Side-chain swaps in an antibody against small, acid-soluble spore protein I

The binder covers a mostly helical surface of small, acid-soluble spore protein I from Thermoanaerobacterium. This surface combines a hydrophobic patch with several acidic side chains, two arginines and a few asparagines. The binder is an antibody Fv, with residues numbered sequentially along each chain. All structures and binding outcomes here come from computation, and none has been measured.

Target sequence: MDIRRIVLDNLKNRSKDEIKGFIQDAVDTKEENAIPGLGIIFEAAWEKMNDAEKNNMMDYVMRGIS

Starting design: VH: QVQLVQSGAEVKKPGASVKVSCKAFGYNFSFFIMHWVRQAPGQGLEWVGWINLLNGETNYAQKFQGRVTMTRDTSISTAYMELSRLRSDDTAVYYCARELGFLDTPGIWGQGTMVTVSS VL: DIQMTQSPSSVSASVGDRVTIACRASESIYDYLNWYQQRPGKAPQLLIYAADILHSGVPSRFSGSGSGTDFTLTINSLQPEDFATYYCQQDYGNPWTFGGGTKLEIK

The predicted pose of the binder on its target:
């Protein structure tokens, strides 16, 4: 399944504001179609983080799931 | 609920122009690309182009370049498609369709607007 | 332009049947293939995107397969509401293009 490539290809030319909007719309509507996209962009960001950035991100993750 | 509601049917003569509207409900209008797709009576679907509603950038199929103009009015959450120099083979139902978001696939469709071009 | 060829152009089937619809692209479009259902007098509805991923709310009797140039939509255990026209569409190259459609009729 090549969903990662397809999503990232769509996003490469989209603005930060547009992508933030996709995130906010997914949260607001609870659309299941958006779940893969949320995971894919988190993975892409995670792969570019150093250890300190990953630790900081986990603070937000843990607050969200508590 | 996410919904797209289009303007009513139009009858036009060859050489005229038509402007179809597509009003959006239930989401942040400006953040999603809007596609336009048409379907001639008894025929298949044909992509016309898209508009980025945030910045106004457009991408038209080459066949329509020079005759189509896509615009928007964000204050009323409405997208527009204008087709000029109409000919009889422009007779079709015209659909607006919003992208899914993370994918640019047309996933949410308006009800369609019939445009009839006849002498 | 990338040509999308669907076959058959129509098919007659009974409720409970398994139906397979083919779509062929004139050049590789990888997984950039969508399927739509259009009931008479209605707008198209997205069924499948990225060749094999079901859109939210689409029954599991629908499935997609393929990559590159050859793609298939399968409907298992056909229901009365499935009698419609089905379109494939590529979103790999500009312009985006649709197949000619396959009309699924009650036998």
């Amino acid at each position: 399944m090549d969903i990662r490539r397809i999503v990232l290809d769509n996003l490469k030319n989209r603005s930060k504001d547009e992508i933030k909007g996709f995130i906010q719309d997914a949260v607001d509507t609870k659309e299941e179609n958006a779940i893969p996209g949320l995971g894919i962009i988190f993975e892409a960001a995670w792969e570019k983080m150093n250890d300190a950035e990953k630790n900081n991100m986990m603070d937000y993750v843990m607050r969200g799931i508590s | 609920q996410v919904q797209l509601v289009q303007s009513g049917a139009e009858v036009k003569k060859p050489g005229a122009s038509v402007k179809v509207s597509c009003k959006a409900f239930g989401y942040n209008f400006s953040f999603f690309i809007m596609h336009w797709v048409r379907q001639a009576p008894g025929q298949g679907l044909e992509w016309v182009g898209w508009i980025n509603l945030l910045n106004g950038e457009t991408n038209y199929a080459q066949k329509f370049q020079g005759r189509v103009t896509m615009t928007r009015d964000t204050s009323i959450s409405t997208a527009y498609m204008e087709l000029s120099r109409l000919r009889s083979d422009d007779t079709a139902v015209y659909y607006c369709a919003r992208e899914l978001g993370f994918l640019d696939t047309p996933g949410i469709w308006g009800q369609g607007t019939m445009v009839t071009v006849s002498s | 332009d990338i040509q999308m060829t669907q076959s058959p152009s129509s098919v007659s089937a009974s409720v409970g049947d398994r139906v397979t619809i083919a779509c062929r692209a004139s050049e590789s479009i990888y997984d950039y293939l969508n399927w739509y259902q259009q009931r008479p007098g209605k707008a198209p509805q997205l069924l499948i995107y990225a060749a094999d991923i079901l859109h939210s709310g689409v029954p599991s009797r629908f499935s997609g397969s393929g990559s590159g140039t050859d793609f298939t939509l399968t409907i298992n255990s056909l229901q009365p509401e499935d009698f419609a026209t089905y379109y494939c569409q590529q979103d790999y190259g500009n312009p985006w293009t649709f197949g000619g459609g396959t009309k699924l009729e009650i036998k």

At the start, heavy-chain Phe102 in CDR-H3 sits against the hydrophobic patch, CDR-H1 and CDR-H2 face the acidic residues, and the light chain covers the target's N-terminal end. Each variant is made from the reference, meaning the best design so far, and is compared with it.

Swapping heavy-chain phenylalanine 32 to isoleucine leaves the predicted hold on the target looser. In the reference, this CDR-H1 ring rests against target Phe22 and Asp25. The variant cannot be placed reliably, so we can only infer that a shorter, branched side chain fills the space less well.

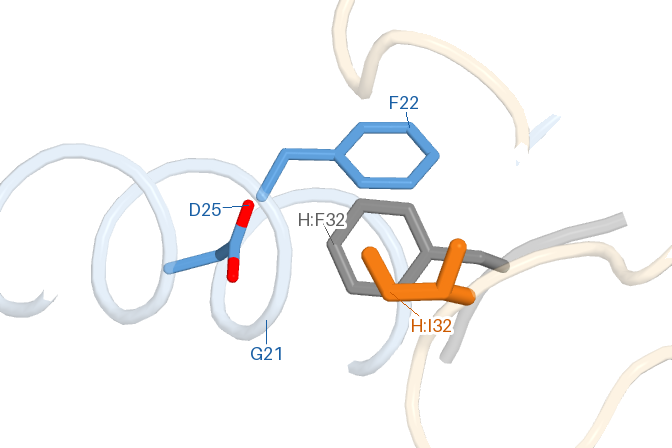
Heavy-chain phenylalanine 32 to isoleucine, with the old side chain gray, the new one orange, and target Gly21, Phe22 and Asp25 blue. Throughout, dashed lines are the polar contacts of just the one model drawn; the text follows the consensus of the predictions, so the two can differ.

It seems that heavy-chain phenylalanine 32 to arginine, leucine 100 to threonine and phenylalanine 102 to valine are together unfavorable to predicted binding. Heavy-chain Leu100 only grazes target Asn33, but Phe102 touches target Val7, Leu11, Phe22, Ile23, Ala34, Gly37, Leu38 and Ile41. Losing two aromatic rings is a plausible cost, though with three swaps and no dependable structure we cannot divide the blame.

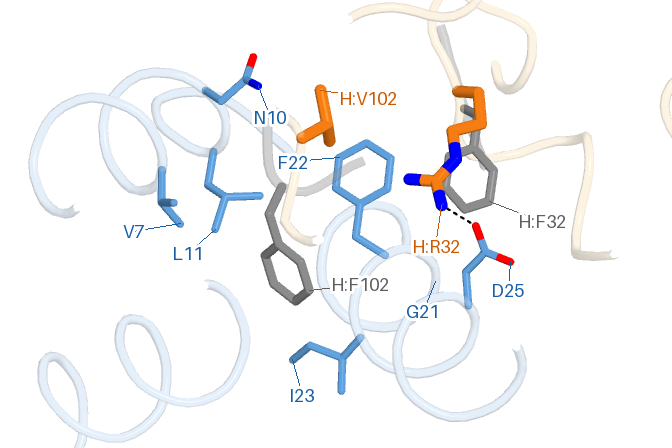
Heavy-chain phenylalanine 102 to valine and phenylalanine 32 to arginine, near target Val7, Leu11, Phe22 and Asp25.

Under heavy-chain phenylalanine 102 to leucine, with light-chain aspartate 31 to leucine and leucine 54 to aspartate, computed affinity goes down. In the reference, light-chain Asp31 lies near the like-charged target Asp2, and light-chain Leu54 hardly reaches target Asn33. Any relief of repulsion may be outweighed by a smaller side chain in the hydrophobic patch, but the new arrangement is uncertain and no swap is isolated.

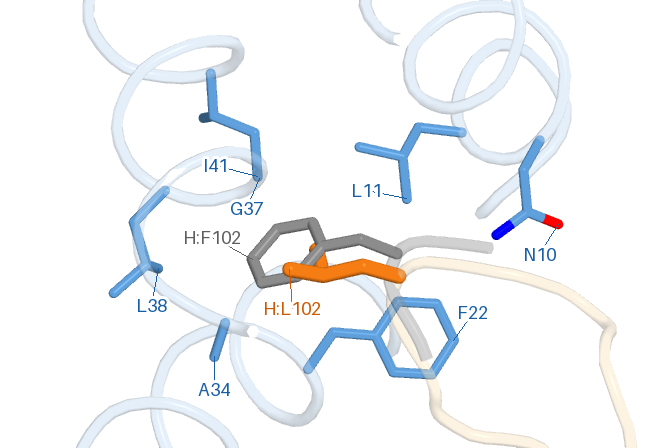
Heavy-chain phenylalanine 102 to leucine, among target Leu11, Phe22, Ala34, Leu38 and Ile41.

In the heavy-chain tyrosine 27 to lysine variant, the modelled bond with the target is much stronger. The CDR-H1 tyrosine only brushes target Asp25, whereas lysine lies against target Asp28. Its neighbor, heavy-chain Asn28, gains hydrogen bonds to both aspartates, although heavy-chain Phe102 loses target Val7. A flexible, positive side chain probably suits this acidic stretch and lets the loop settle. This variant becomes the reference.

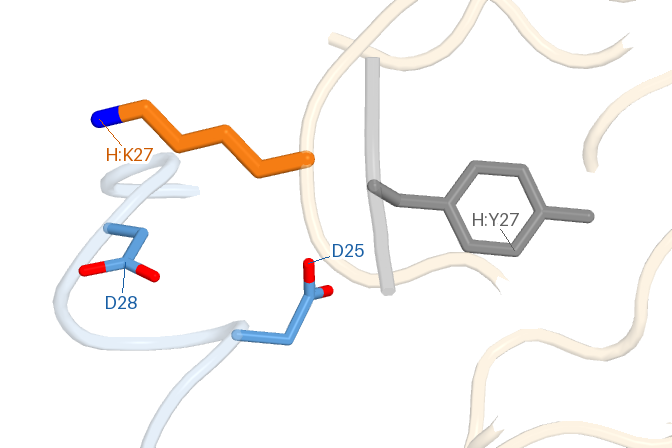
Heavy-chain tyrosine 27 to lysine, beside target Asp25 and Asp28.

The heavy-chain phenylalanine 31 to glutamate variant is expected to bind far less tightly. Both side chains touch target Gly21, but the surrounding loop suffers: heavy-chain Lys27 loses target Asp28, heavy-chain Asn28 loses its hydrogen bond to target Asp25, and heavy-chain Ile33 loses target Arg14. A negative charge facing an acidic helix may push CDR-H1 out of place.

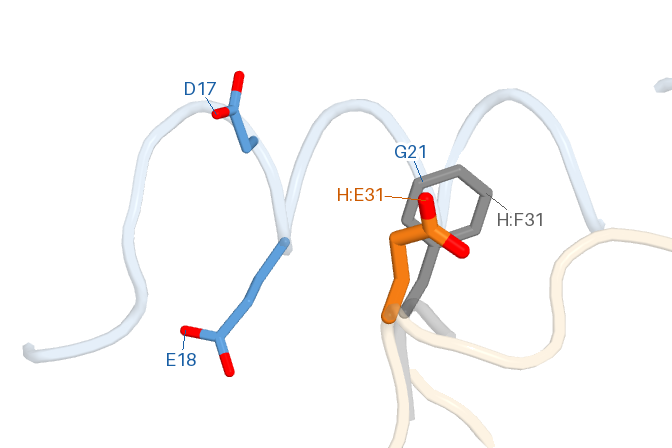
Heavy-chain phenylalanine 31 to glutamate, near target Asp17, Glu18 and Gly21.

Swapping heavy-chain aspartate 104 to proline tightens the predicted hold. Aspartate touches target Asn10, and proline adds target Ile6. Elsewhere in CDR-H3, Leu100 meets target Asn33 and Phe102 regains target Val7, while Leu103 gives up target Ile6. Proline may help by stiffening the loop and replacing a charge with nonpolar surface. The swap is carried forward.

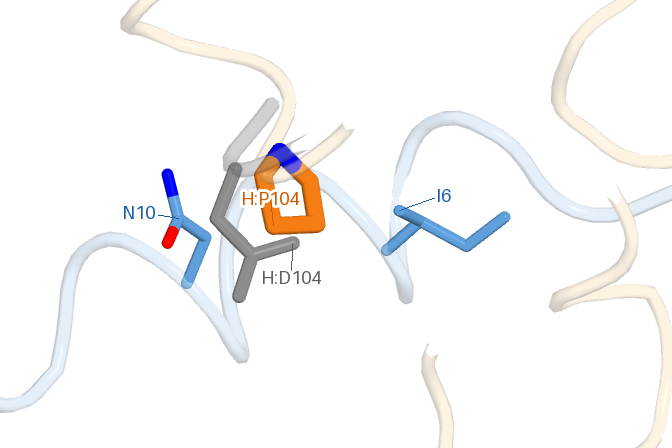
Heavy-chain aspartate 104 to proline, beside target Ile6 and Asn10.

Heavy-chain asparagine 52 to arginine, with light-chain tyrosine 30 to methionine and histidine 55 to tyrosine, seems favorable to modelled binding. In CDR-H2, a hydrogen bond to target Glu18 becomes a salt bridge, and the arginine also bonds to the backbone of target Asn13, despite approaching the positive target Arg14. Light-chain Met30 keeps the contact with target Arg5, and light-chain Tyr55 rests on target Asn33, which the histidine scarcely reaches.

Heavy-chain Phe31 also gains contacts with target Arg14 and Glu18, while CDR-H3 sheds some packing. The salt bridge is an attractive explanation, but the credit belongs to the set, and all three swaps enter the reference.

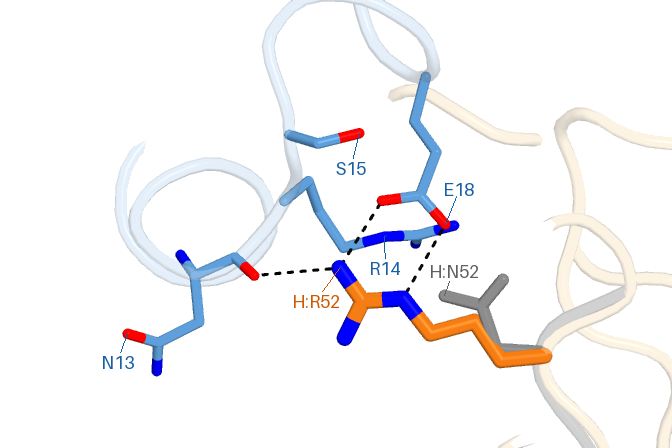
Heavy-chain asparagine 52 to arginine, with target Asn13, Arg14, Ser15 and Glu18.

Under light-chain aspartate 52 to tryptophan, predicted affinity holds about steady. Either CDR-L2 residue touches target Met1, while in the variant light-chain Ile53 loses that methionine and heavy-chain Lys27 loses target Asp28. The larger ring brings no evident net gain, and the reference stands.

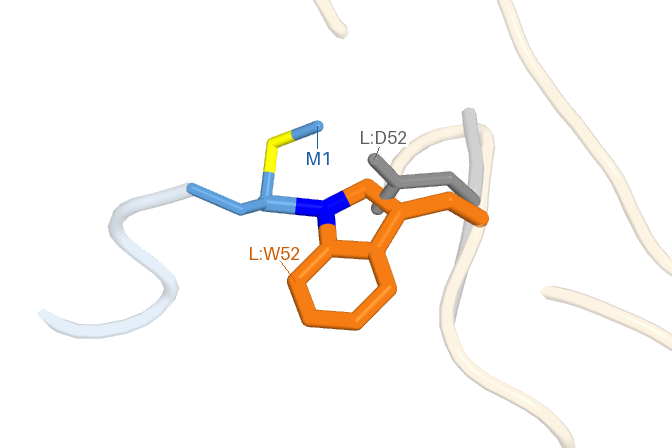
Light-chain aspartate 52 to tryptophan, beside target Met1.

In the heavy-chain phenylalanine 32 to leucine variant, the computed bond is much weaker. Leucine keeps target Phe22 but misses Asp25, and heavy-chain Asn28 loses its hydrogen bond to target Asp28. Taken with the isoleucine result, this suggests that hydrophobicity is not enough here, and that the ring's reach and flat shape matter.

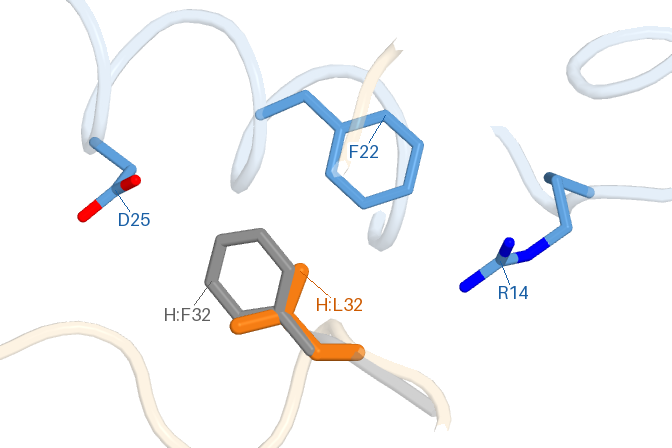
Heavy-chain phenylalanine 32 to leucine, near target Arg14, Phe22 and Asp25.

The heavy-chain glutamate 99 to arginine variant is predicted to bind less tightly. This CDR-H3 glutamate forms a salt bridge with target Arg14, and the swap puts two positive charges side by side. Turning attraction into repulsion is the likely cost, which a regained contact between heavy-chain Pro104 and target Ile6 does not repay.

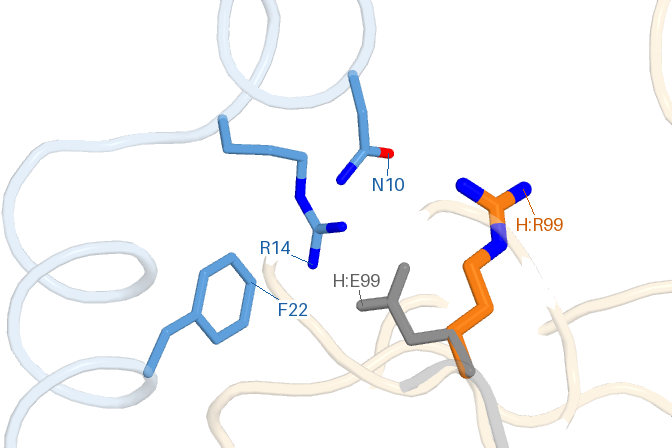
Heavy-chain glutamate 99 to arginine, near target Asn10, Arg14 and Phe22.

Swapping light-chain alanine 50 to arginine leaves the modelled hold looser. The small CDR-L2 alanine skims target Met1 and Ile6. Arginine reaches that isoleucine but comes close to target Arg5, which loses its contact with light-chain Met30. Heavy-chain contacts with target Asn13 and Val7 also lapse. Repulsion and bulk probably outweigh the added packing.

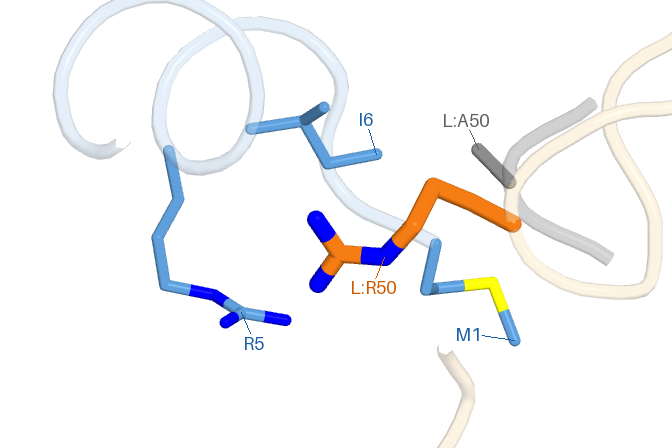
Light-chain alanine 50 to arginine, near target Met1, Arg5 and Ile6.

It seems that light-chain isoleucine 53 to arginine is of little consequence for predicted binding. Isoleucine touches target Met1 and Ile3, and arginine keeps only the latter, perhaps through its nonpolar stem. Heavy-chain Gln1 meanwhile picks up target Glu31. The swap is not kept.

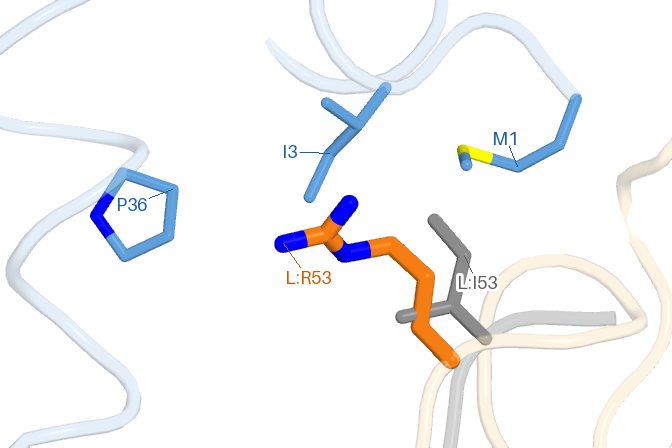
Light-chain isoleucine 53 to arginine, near target Met1, Ile3 and Pro36.

Under light-chain serine 56 to asparagine, computed affinity stays about level. Both residues hydrogen-bond to target Asn33 through their backbone, which probably explains why the side chain matters little. Serine stays.

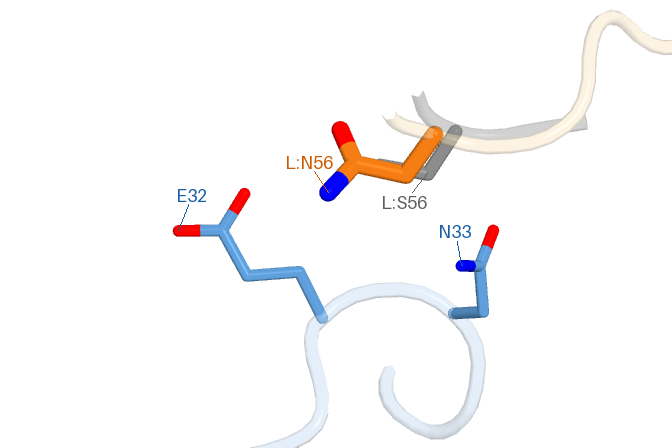
Light-chain serine 56 to asparagine, beside target Glu32 and Asn33.

In the variant combining heavy-chain phenylalanine 32 to tyrosine, isoleucine 33 to asparagine and glycine 101 to leucine, the predicted bond is far weaker. The tyrosine adds a hydrogen bond to target Asp25, but the asparagine largely gives up the packing on target Arg14. The leucine reaches target Phe22, Asp25, Ala26 and Ala34, while the glycine's backbone hydrogen bond to target Asn10 disappears. CDR-H1 also loses contacts with target Asp28 and a backbone bond to target Arg14. New contacts may thus come at the expense of better ones, though no single swap can be blamed.

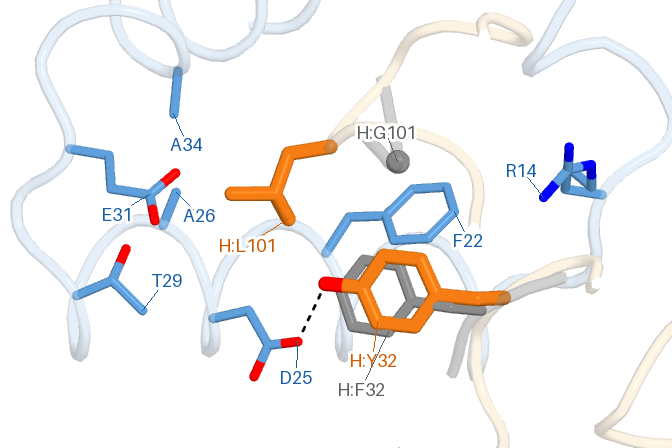
Heavy-chain glycine 101 to leucine and phenylalanine 32 to tyrosine, near target Phe22, Asp25, Ala26 and Ala34.

The light-chain methionine 30 to tryptophan variant is expected to bind about as well as the reference. Like tyrosine and methionine before it, tryptophan lies against target Arg5, and light-chain Asp31 gains a contact with target Ile6. This CDR-L1 position appears to accept different large side chains, and methionine remains.

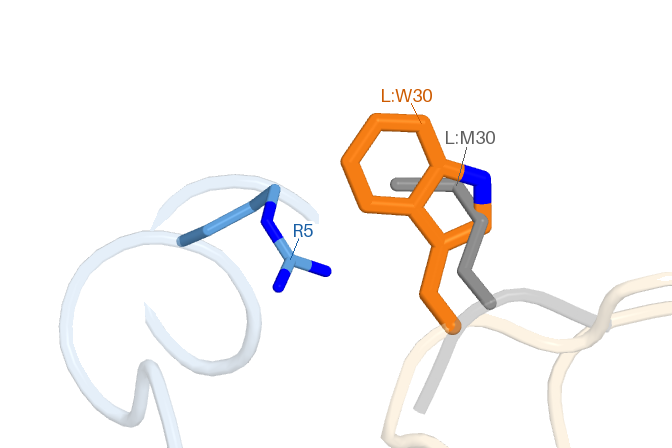
Light-chain methionine 30 to tryptophan, beside target Arg5.

The best design overall carries heavy-chain Lys27, Arg52 and Pro104 with light-chain Met30 and Tyr55. Its interface is modelled with confidence, and it is predicted to bind far better than the start.

Final design: VH: QVQLVQSGAEVKKPGASVKVSCKAFGKNFSFFIMHWVRQAPGQGLEWVGWIRLLNGETNYAQKFQGRVTMTRDTSISTAYMELSRLRSDDTAVYYCARELGFLPTPGIWGQGTMVTVSS VL: DIQMTQSPSSVSASVGDRVTIACRASESIMDYLNWYQQRPGKAPQLLIYAADILYSGVPSRFSGSGSGTDFTLTINSLQPEDFATYYCQQDYGNPWTFGGGTKLEIK

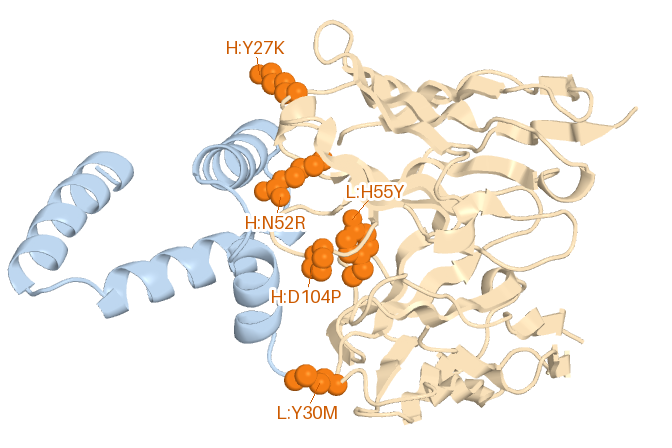
The whole final complex, with the target pale blue, the binder pale orange and side chains that differ from the start as orange spheres.

The predictions favor an interface carried mainly by the heavy chain, with Phe102 in the hydrophobic patch, Phe32 across target Phe22 and Asp25, and Phe31 over target Gly21. Around these rings they favor complementary charges: heavy-chain Lys27 by target Asp28 and heavy-chain Glu99 by target Arg14, along with heavy-chain Arg52 by target Glu18. In CDR-H3 they favor proline at 104 and keeping glycine at 101. The support for heavy-chain Arg52, Gly101 and Phe102, and for light-chain Met30 and Tyr55, comes only from combined swaps.

Light-chain positions 30, 52, 53 and 56 tolerate the alternatives tried. The changes to avoid, by these predictions, are aliphatic replacements for heavy-chain Phe32, an acid at heavy-chain 31, and arginine at heavy-chain 99 or light-chain 50, where it faces a target arginine with no salt bridge to compensate.